# Designing a minibinder for an archaeal 4Fe-4S protein

The target is a 4Fe-4S dicluster domain-containing protein from a Nitrososphaeria archaeon.

Target sequence: MFNNMVSQFLSMSTWRGVPREIIPWYPTVIDELCNGCQKCFRMCPTKVYEWNEEKSVPIVRDPLKCIVGCSNCANACPTKAIMFPPIEILSSFERF

Starting binder: SNLMYKFHYEQARMIMQRLPEKSYDKAREKVKAILRRQGASEESVALADRIMEENREELEAAMAQQ

The two are predicted to dock like this:
Amino acid sequence: MFNNMVSQFLSMSTWRGVPREIIPWYPTVIDELCNGCQKCFRMCPTKVYEWNEEKSVPIVRDPLKCIVGCSNCANACPTKAIMFPPIEILSSFERF
Amino acid sequence: SNLMYKFHYEQARMIMQRLPEKSYDKAREKVKAILRRQGASEESVALADRIMEENREELEAAMAQQ
Repeated sequence: MFNNMVSQFLSMSTWRGVPREIIPWYPTVIDELCNGCQKCFRMCPTKVYEWNEEKSVPIVRDPLKCIVGCSNCANACPTKAIMFPPIEILSSFERF
Repeated sequence: SNLMYKFHYEQARMIMQRLPEKSYDKAREKVKAILRRQGASEESVALADRIMEENREELEAAMAQQ
């Protein structure tokens, strides 16, 4: 399997026929609420986060790697420092 | 663009409701700081700022419901 081909397809990836890059589904982190536990960074299957060692908070490094509709990191966050748009925003894209 | 407007509005509203800050103006500055720390471009921050100002009364009401 060619890693370059997979990377090229990821830059053109779609969700239900819609280009991924126009769908604003990714986490927002409220640093002031973060306790530094690293759960989000460690659990994300597509490695959306990078860890800021100096401030002990996550960085949303690759937001477009976030799986559309996934909010597992927000559900797991013990201080509720992570938020996603309302799931209903996705219905506007489903009509294509 | 109405969809992106709604996205920025909901993002700001949700952040403001979670922060302990009670001043709208201080909360608005904190929203911008949060967006910058997460890598938003200055263009995105400026758009979010405009949207917060255009919806000041609704956002103030949402903050009061904490």

Every structure and binding outcome here is a computational prediction, and none comes from an experiment.

## Helix 2 and the target's acidic patch

The short version for p.Arg37Trp: predicted binding is worse than the starting design's. The binder's Arg37, on helix 2, rests against the target's Asp31 and forms a salt bridge with it. Tryptophan is bulky and uncharged, so it may give up that attraction without supplying a substitute. The variant has no reliable modelled pose in which to check this.

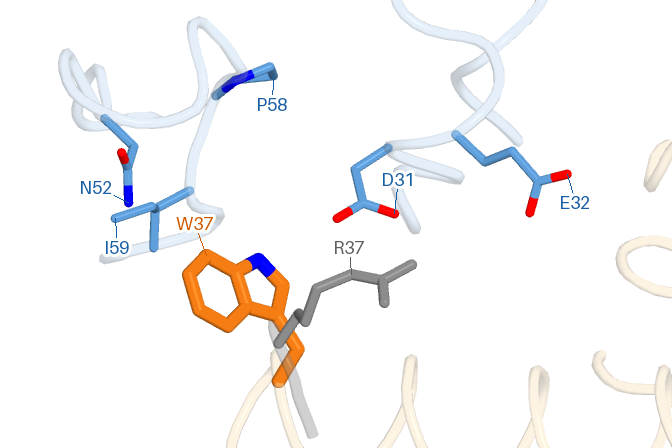
p.Arg37Trp near the target's Asp31 and Glu32, with the old side chain in gray, the new one in orange and target residues in blue. Each close-up shows one of several predicted models, with close polar atoms joined by dashes; the text follows the consensus of the predictions, so the two can differ.

With p.Lys30Tyr + p.Arg37Tyr, the binder is predicted to hold the target far less firmly. Its Lys30 only grazes the target's Glu32, but the pair of mutations removes two positive charges near an acidic patch. The placement becomes uncertain, and neither mutation can be blamed individually.

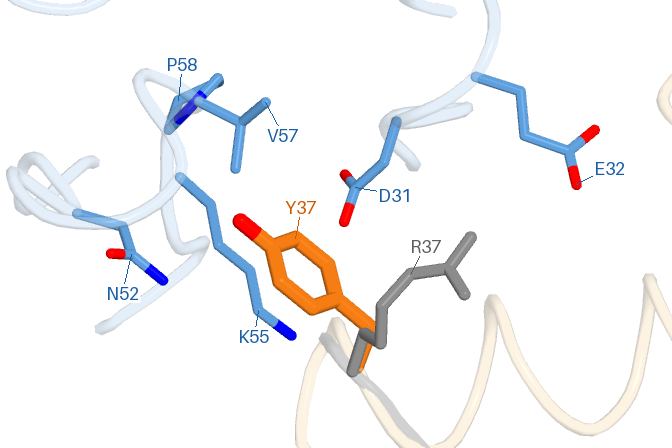
p.Arg37Tyr near the target's Asp31, Glu32 and Asn52, with the variant laid onto the earlier design's pose.

The p.Tyr24Phe variant is expected to bind about equally well. Neither ring at this helix 2 position makes lasting contact with the target, so the hydroxyl seems to matter little. Elsewhere, the binder's Leu3 picks up the target's Phe96, to no evident benefit. The starting design remains the incumbent.

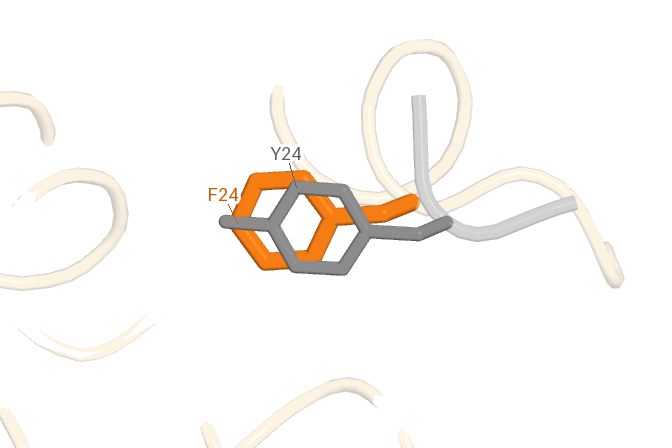
p.Tyr24Phe, with no target residue close enough to be drawn.

## Helix 1 along the target's loops

p.Phe7His + p.Leu19Phe is a predicted loss for binding. The binder's Phe7, on helix 1, sits against a hydrophobic patch made of the target's Pro24, Tyr26, Pro85 and Ile89. The binder's Leu19, in the following loop, just brushes the target's Ile30. A more polar ring at 7 or a bulkier residue at 19 could each be responsible, and no dependable pose emerges.

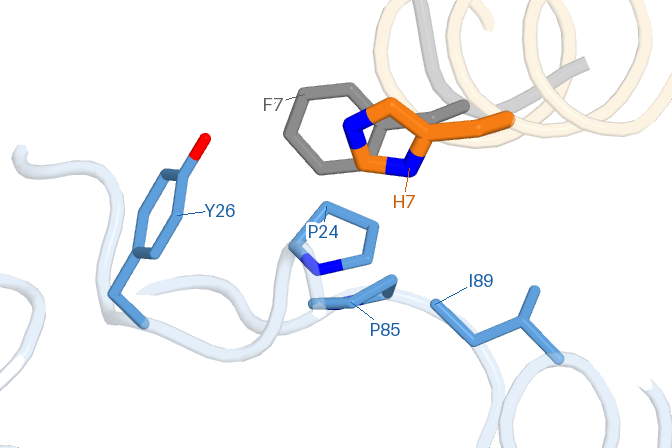
p.Phe7His beside the target's Pro24, Tyr26, Pro85 and Ile89.

The short version for p.Met14Gln: better predicted binding. The binder's Met14, on helix 1, lies against the target's Met83. Glutamine keeps that contact and adds a hydrogen bond to the backbone of the target's Phe84, while the binder's Gln11 also settles against Met83. Loops often leave backbone groups available for bonding, which may explain why an amide suits this spot. This variant becomes the incumbent.

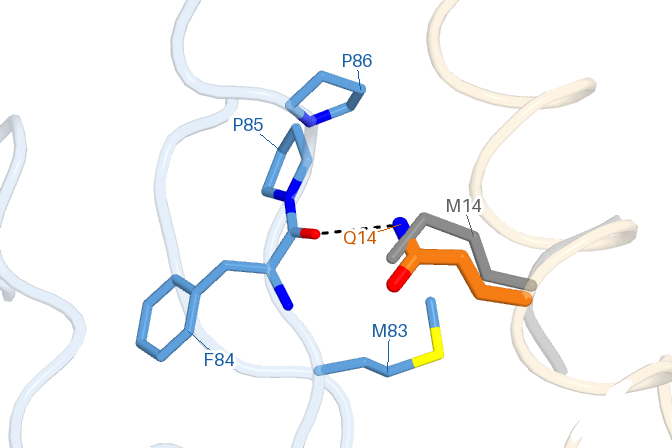
p.Met14Gln beside the target's Met83 and Phe84.

With p.Phe7Gly + p.Leu19Tyr, the modelled binder holds the target much less firmly than the incumbent does, and its position is unresolved. Glycine removes the ring that covers the target's Pro24, Pro85 and Ile89, and it tends to destabilize helices. That is a plausible cause, though the larger side chain at 19 could also contribute.

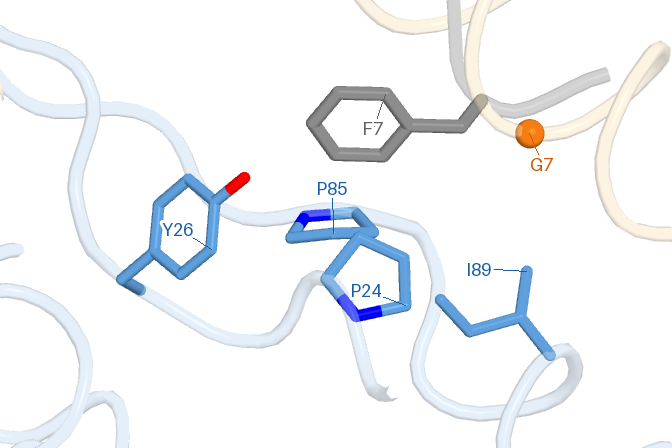
p.Phe7Gly facing the target's Pro24, Tyr26, Pro85 and Ile89.

The p.Arg18Asp variant is predicted to bind far worse. From helix 1, the binder's Arg18 lies across the target's Ile30 and Met83 and hydrogen-bonds to the backbone of Lys80 and Ile82. Aspartate is short and negative, and cannot donate hydrogen bonds to backbone carbonyls. No trustworthy pose remains, suggesting that arginine's reach and donor groups help anchor the helix.

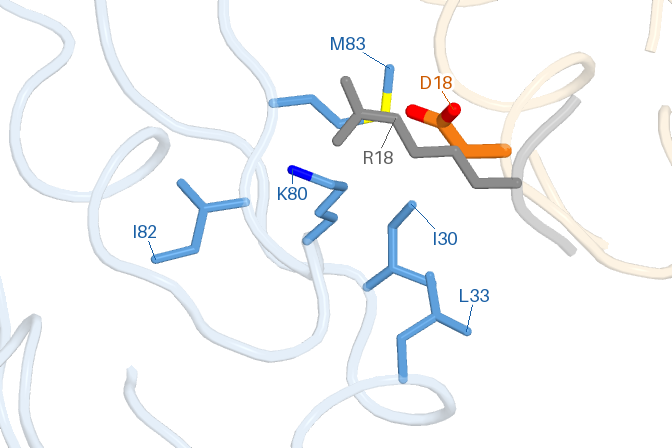
p.Arg18Asp near the target's Ile30, Lys80, Ile82 and Met83.

p.Gln14Leu is a computed loss for binding. Leucine still touches the target's Met83 but cannot bond to the Phe84 backbone. The binder's Gln11 also loses Met83, and its Gln38 loses a hydrogen bond to the target's Val29 backbone. Both methionine and leucine trail glutamine here, which points to the value of the polar tip.

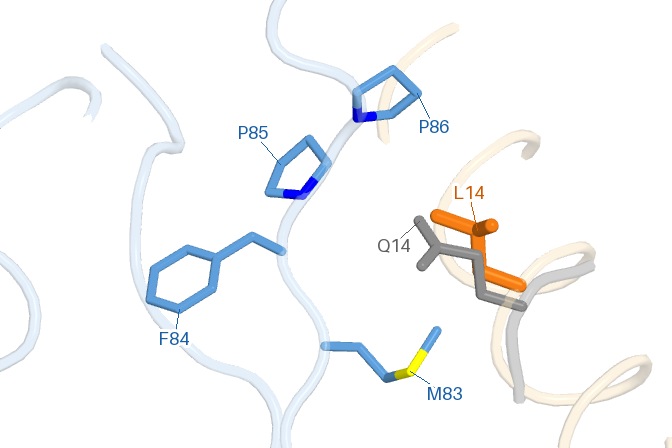
p.Gln14Leu beside the target's Met83 and Phe84.

## Where the two helices meet the target

The short version for p.Gln38Tyr: much worse predicted binding. The binder's Gln38, on helix 2, fits against the target's Thr28 and hydrogen-bonds to the Val29 backbone. A rigid aromatic ring probably cannot reproduce that close polar fit, although the variant's pose is too uncertain to show it.

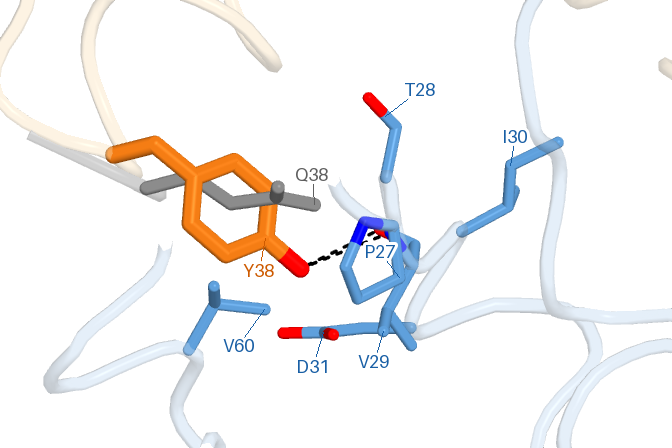
p.Gln38Tyr near the target's Pro27, Thr28, Val29 and Val60.

With p.Phe7His alone, the binder is expected to hold the target less firmly. Phenylalanine reaches the target's Pro24, Pro85 and Ile89, whereas histidine retains only Pro24. The smaller, more polar ring seems to cover this patch poorly, and it carries a cost even with the binder's Leu19 intact.

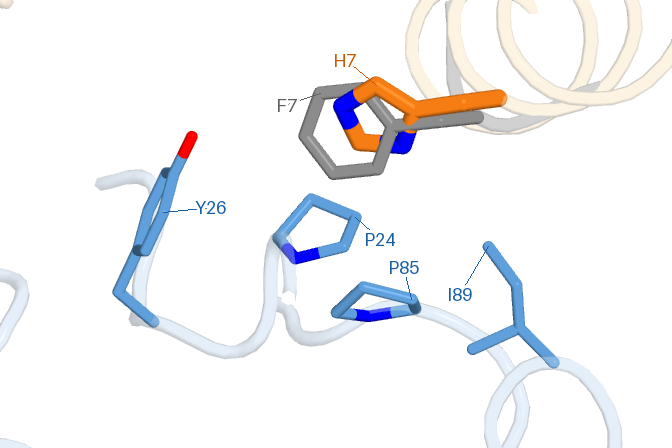
p.Phe7His beside the target's Pro24, Tyr26, Pro85 and Ile89.

The p.Glu10Thr + p.Gln14Phe variant binds far worse in the prediction, with no settled pose. The binder's Glu10 normally leans on the target's Pro86, and threonine is shorter and less comfortable in a helix. Phenylalanine at 14 cannot make glutamine's bond to the target's Phe84 backbone. Either change, or both, may account for the drop.

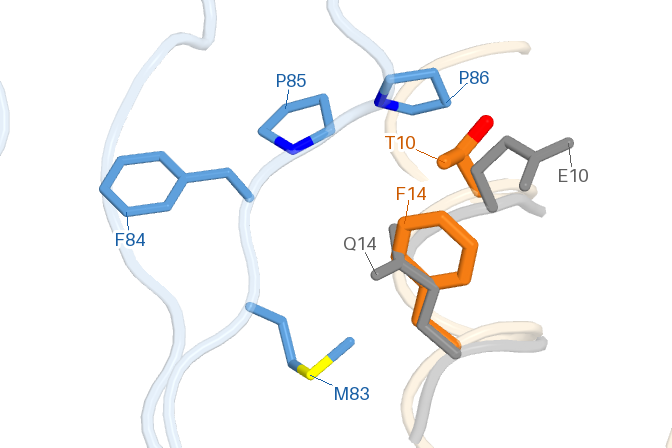
p.Glu10Thr + p.Gln14Phe near the target's Met83, Phe84, Pro85 and Pro86.

p.Arg37His is a predicted loss for binding. In the incumbent, the binder's Arg37 forms salt bridges with the target's Asp31 and Glu32, while histidine hardly reaches Asp31. The binder's Lys30 now pairs with Glu32 and its Gln38 bonds to the target's Thr28, but its Gln11 slips off Met83. These rearrangements apparently fall short of compensating for a residue that contributes so little itself.

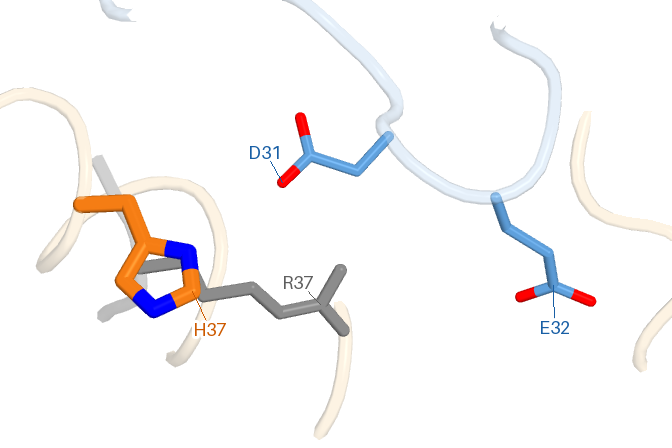
p.Arg37His beside the target's Asp31 and Glu32.

The short version for p.Phe7Tyr: binding is predicted to improve. Tyrosine preserves the large aromatic ring and touches the same target residues, Pro24, Pro85 and Ile89. No new hydrogen bond appears, so the contacts do not explain the gain. Tyr7 joins Gln14 in the new incumbent.

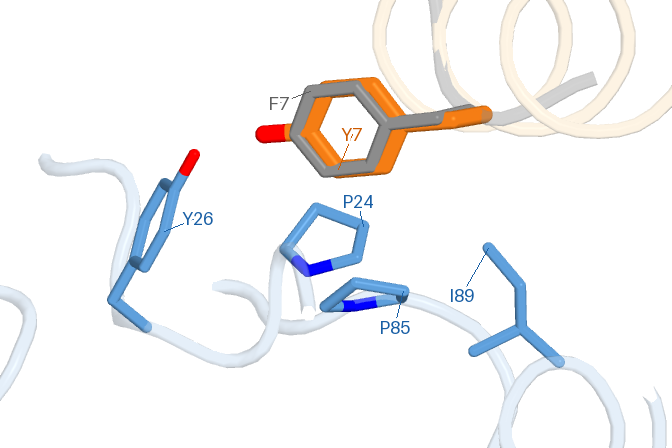
p.Phe7Tyr against the target's Pro24, Tyr26, Pro85 and Ile89.

With p.Ile34Phe, the computed hold on the target is far weaker. The binder's Ile34, on helix 2, meets the target's Ile30 in a compact hydrophobic contact. Phenylalanine is also hydrophobic, so its size or shape is the likelier problem, but there is no reliable pose to confirm crowding.

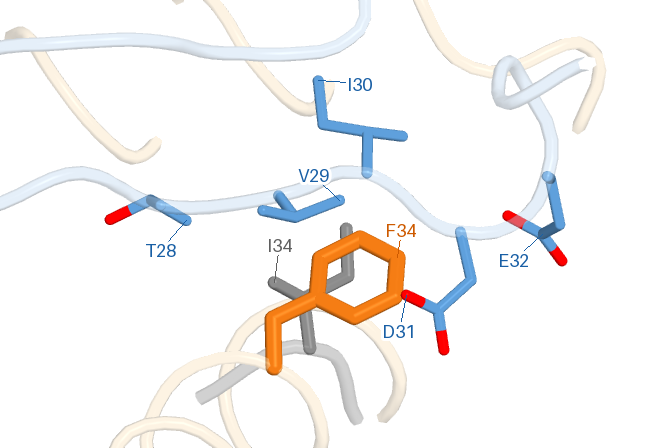
p.Ile34Phe near the target's Val29, Ile30 and Asp31.

## Around the target's Met83, Pro86 and Asp31

The p.Gln11Val + p.Ala40Glu variant is predicted to bind better. On helix 1, valine gives up Gln11's hydrogen bond to the target's Thr28 but keeps the contact with Met83. The binder's Leu3 and Met4 gain contact with the target's Pro24, and its Tyr7 with Tyr26, so the helix may be seating more closely. Position 40, in a binder loop, has no persistent target contact before or after. Neither mutation is tested alone, so the credit goes to the pair, and both enter the incumbent.

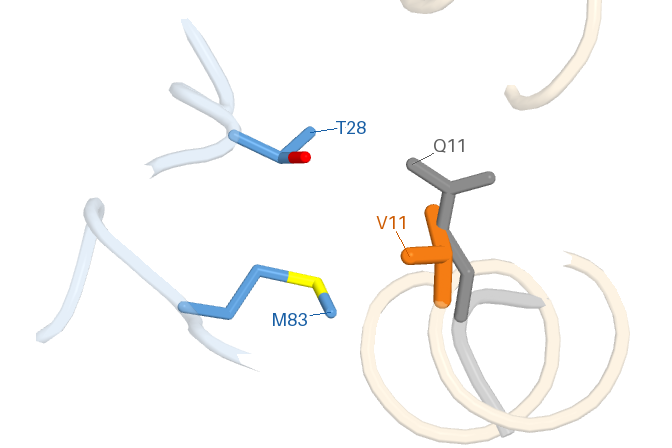
p.Gln11Val beside the target's Thr28 and Met83.

p.Glu10Asp is binding-neutral in the model. Aspartate keeps the negative charge and, though shorter, still rests on the target's Pro86. This contact appears to tolerate either length, and the incumbent keeps Glu10.

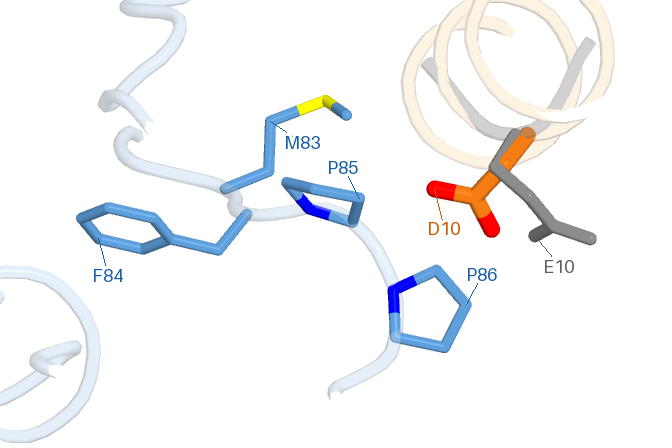
p.Glu10Asp near the target's Pro85 and Pro86.

The short version for p.Arg37Tyr: essentially no predicted change. Tyrosine drops the salt bridges to the target's Asp31 and Glu32 and hydrogen-bonds to its Asn52 instead. The binder's Lys30 takes over the pairing with Glu32, while its Leu19 loses the target's Ile30. The new bond, which histidine does not make, may help offset these losses. The earlier, much poorer Tyr37 variant lacked Lys30, but it also differed at other positions, so a rescue by lysine is only a possibility. The incumbent keeps Arg37.

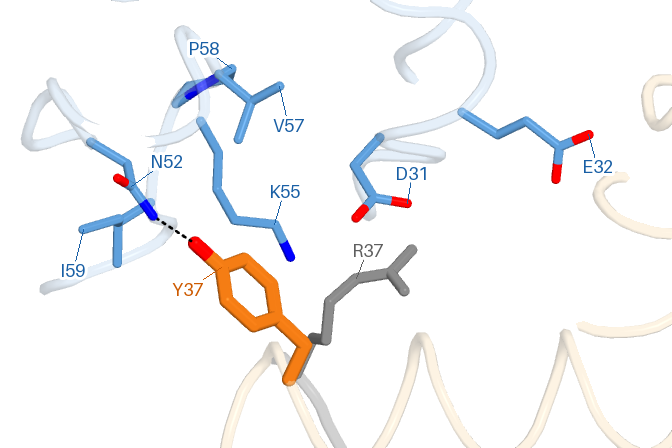
p.Arg37Tyr near the target's Asp31, Glu32 and Asn52.

## What this target wants from a binder

The best design carries p.Phe7Tyr + p.Gln11Val + p.Met14Gln + p.Ala40Glu. Its predicted binding is far better than the starting design's, and its interface is modelled with confidence.

Final binder: SNLMYKYHYEVARQIMQRLPEKSYDKAREKVKAILRRQGESEESVALADRIMEENREELEAAMAQQ

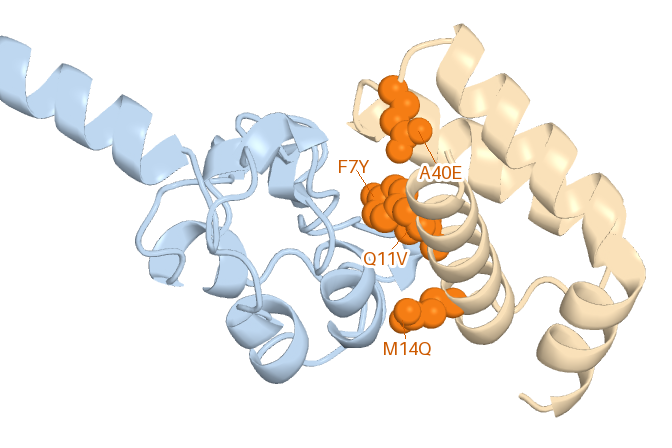
The whole final complex, with the target in pale blue, the binder in pale orange and side chains that differ from the start as orange spheres.

The predictions favor a large aromatic at binder position 7, with tyrosine the best of those tried, over the target's Pro24, Tyr26 and Pro85. The binder's Leu3 and Met4 extend this hydrophobic contact. Aliphatic side chains cover the middle of the site, with the binder's Val11 and Ile15 on the target's Met83, and its Ile15, Leu19 and Ile34 on Ile30. Valine at 11 is supported only together with Glu40.

The predictions also favor long polar side chains that reach the target's backbone: the binder's Gln14 to Phe84, Arg18 to Lys80 and Ile82, and Gln38 to Pro27 and Val29. Position 10 accepts either acidic residue. Arginine at 37 suits the target's Asp31 and Glu32, although tyrosine matches it in the final design, where Lys30 is present.

The changes to avoid, on these predictions, are histidine at 7, a purely hydrophobic residue at 14, aspartate at 18, and tryptophan or histidine at 37. Adding bulk with phenylalanine at 34 or tyrosine at 38 is strongly disfavored.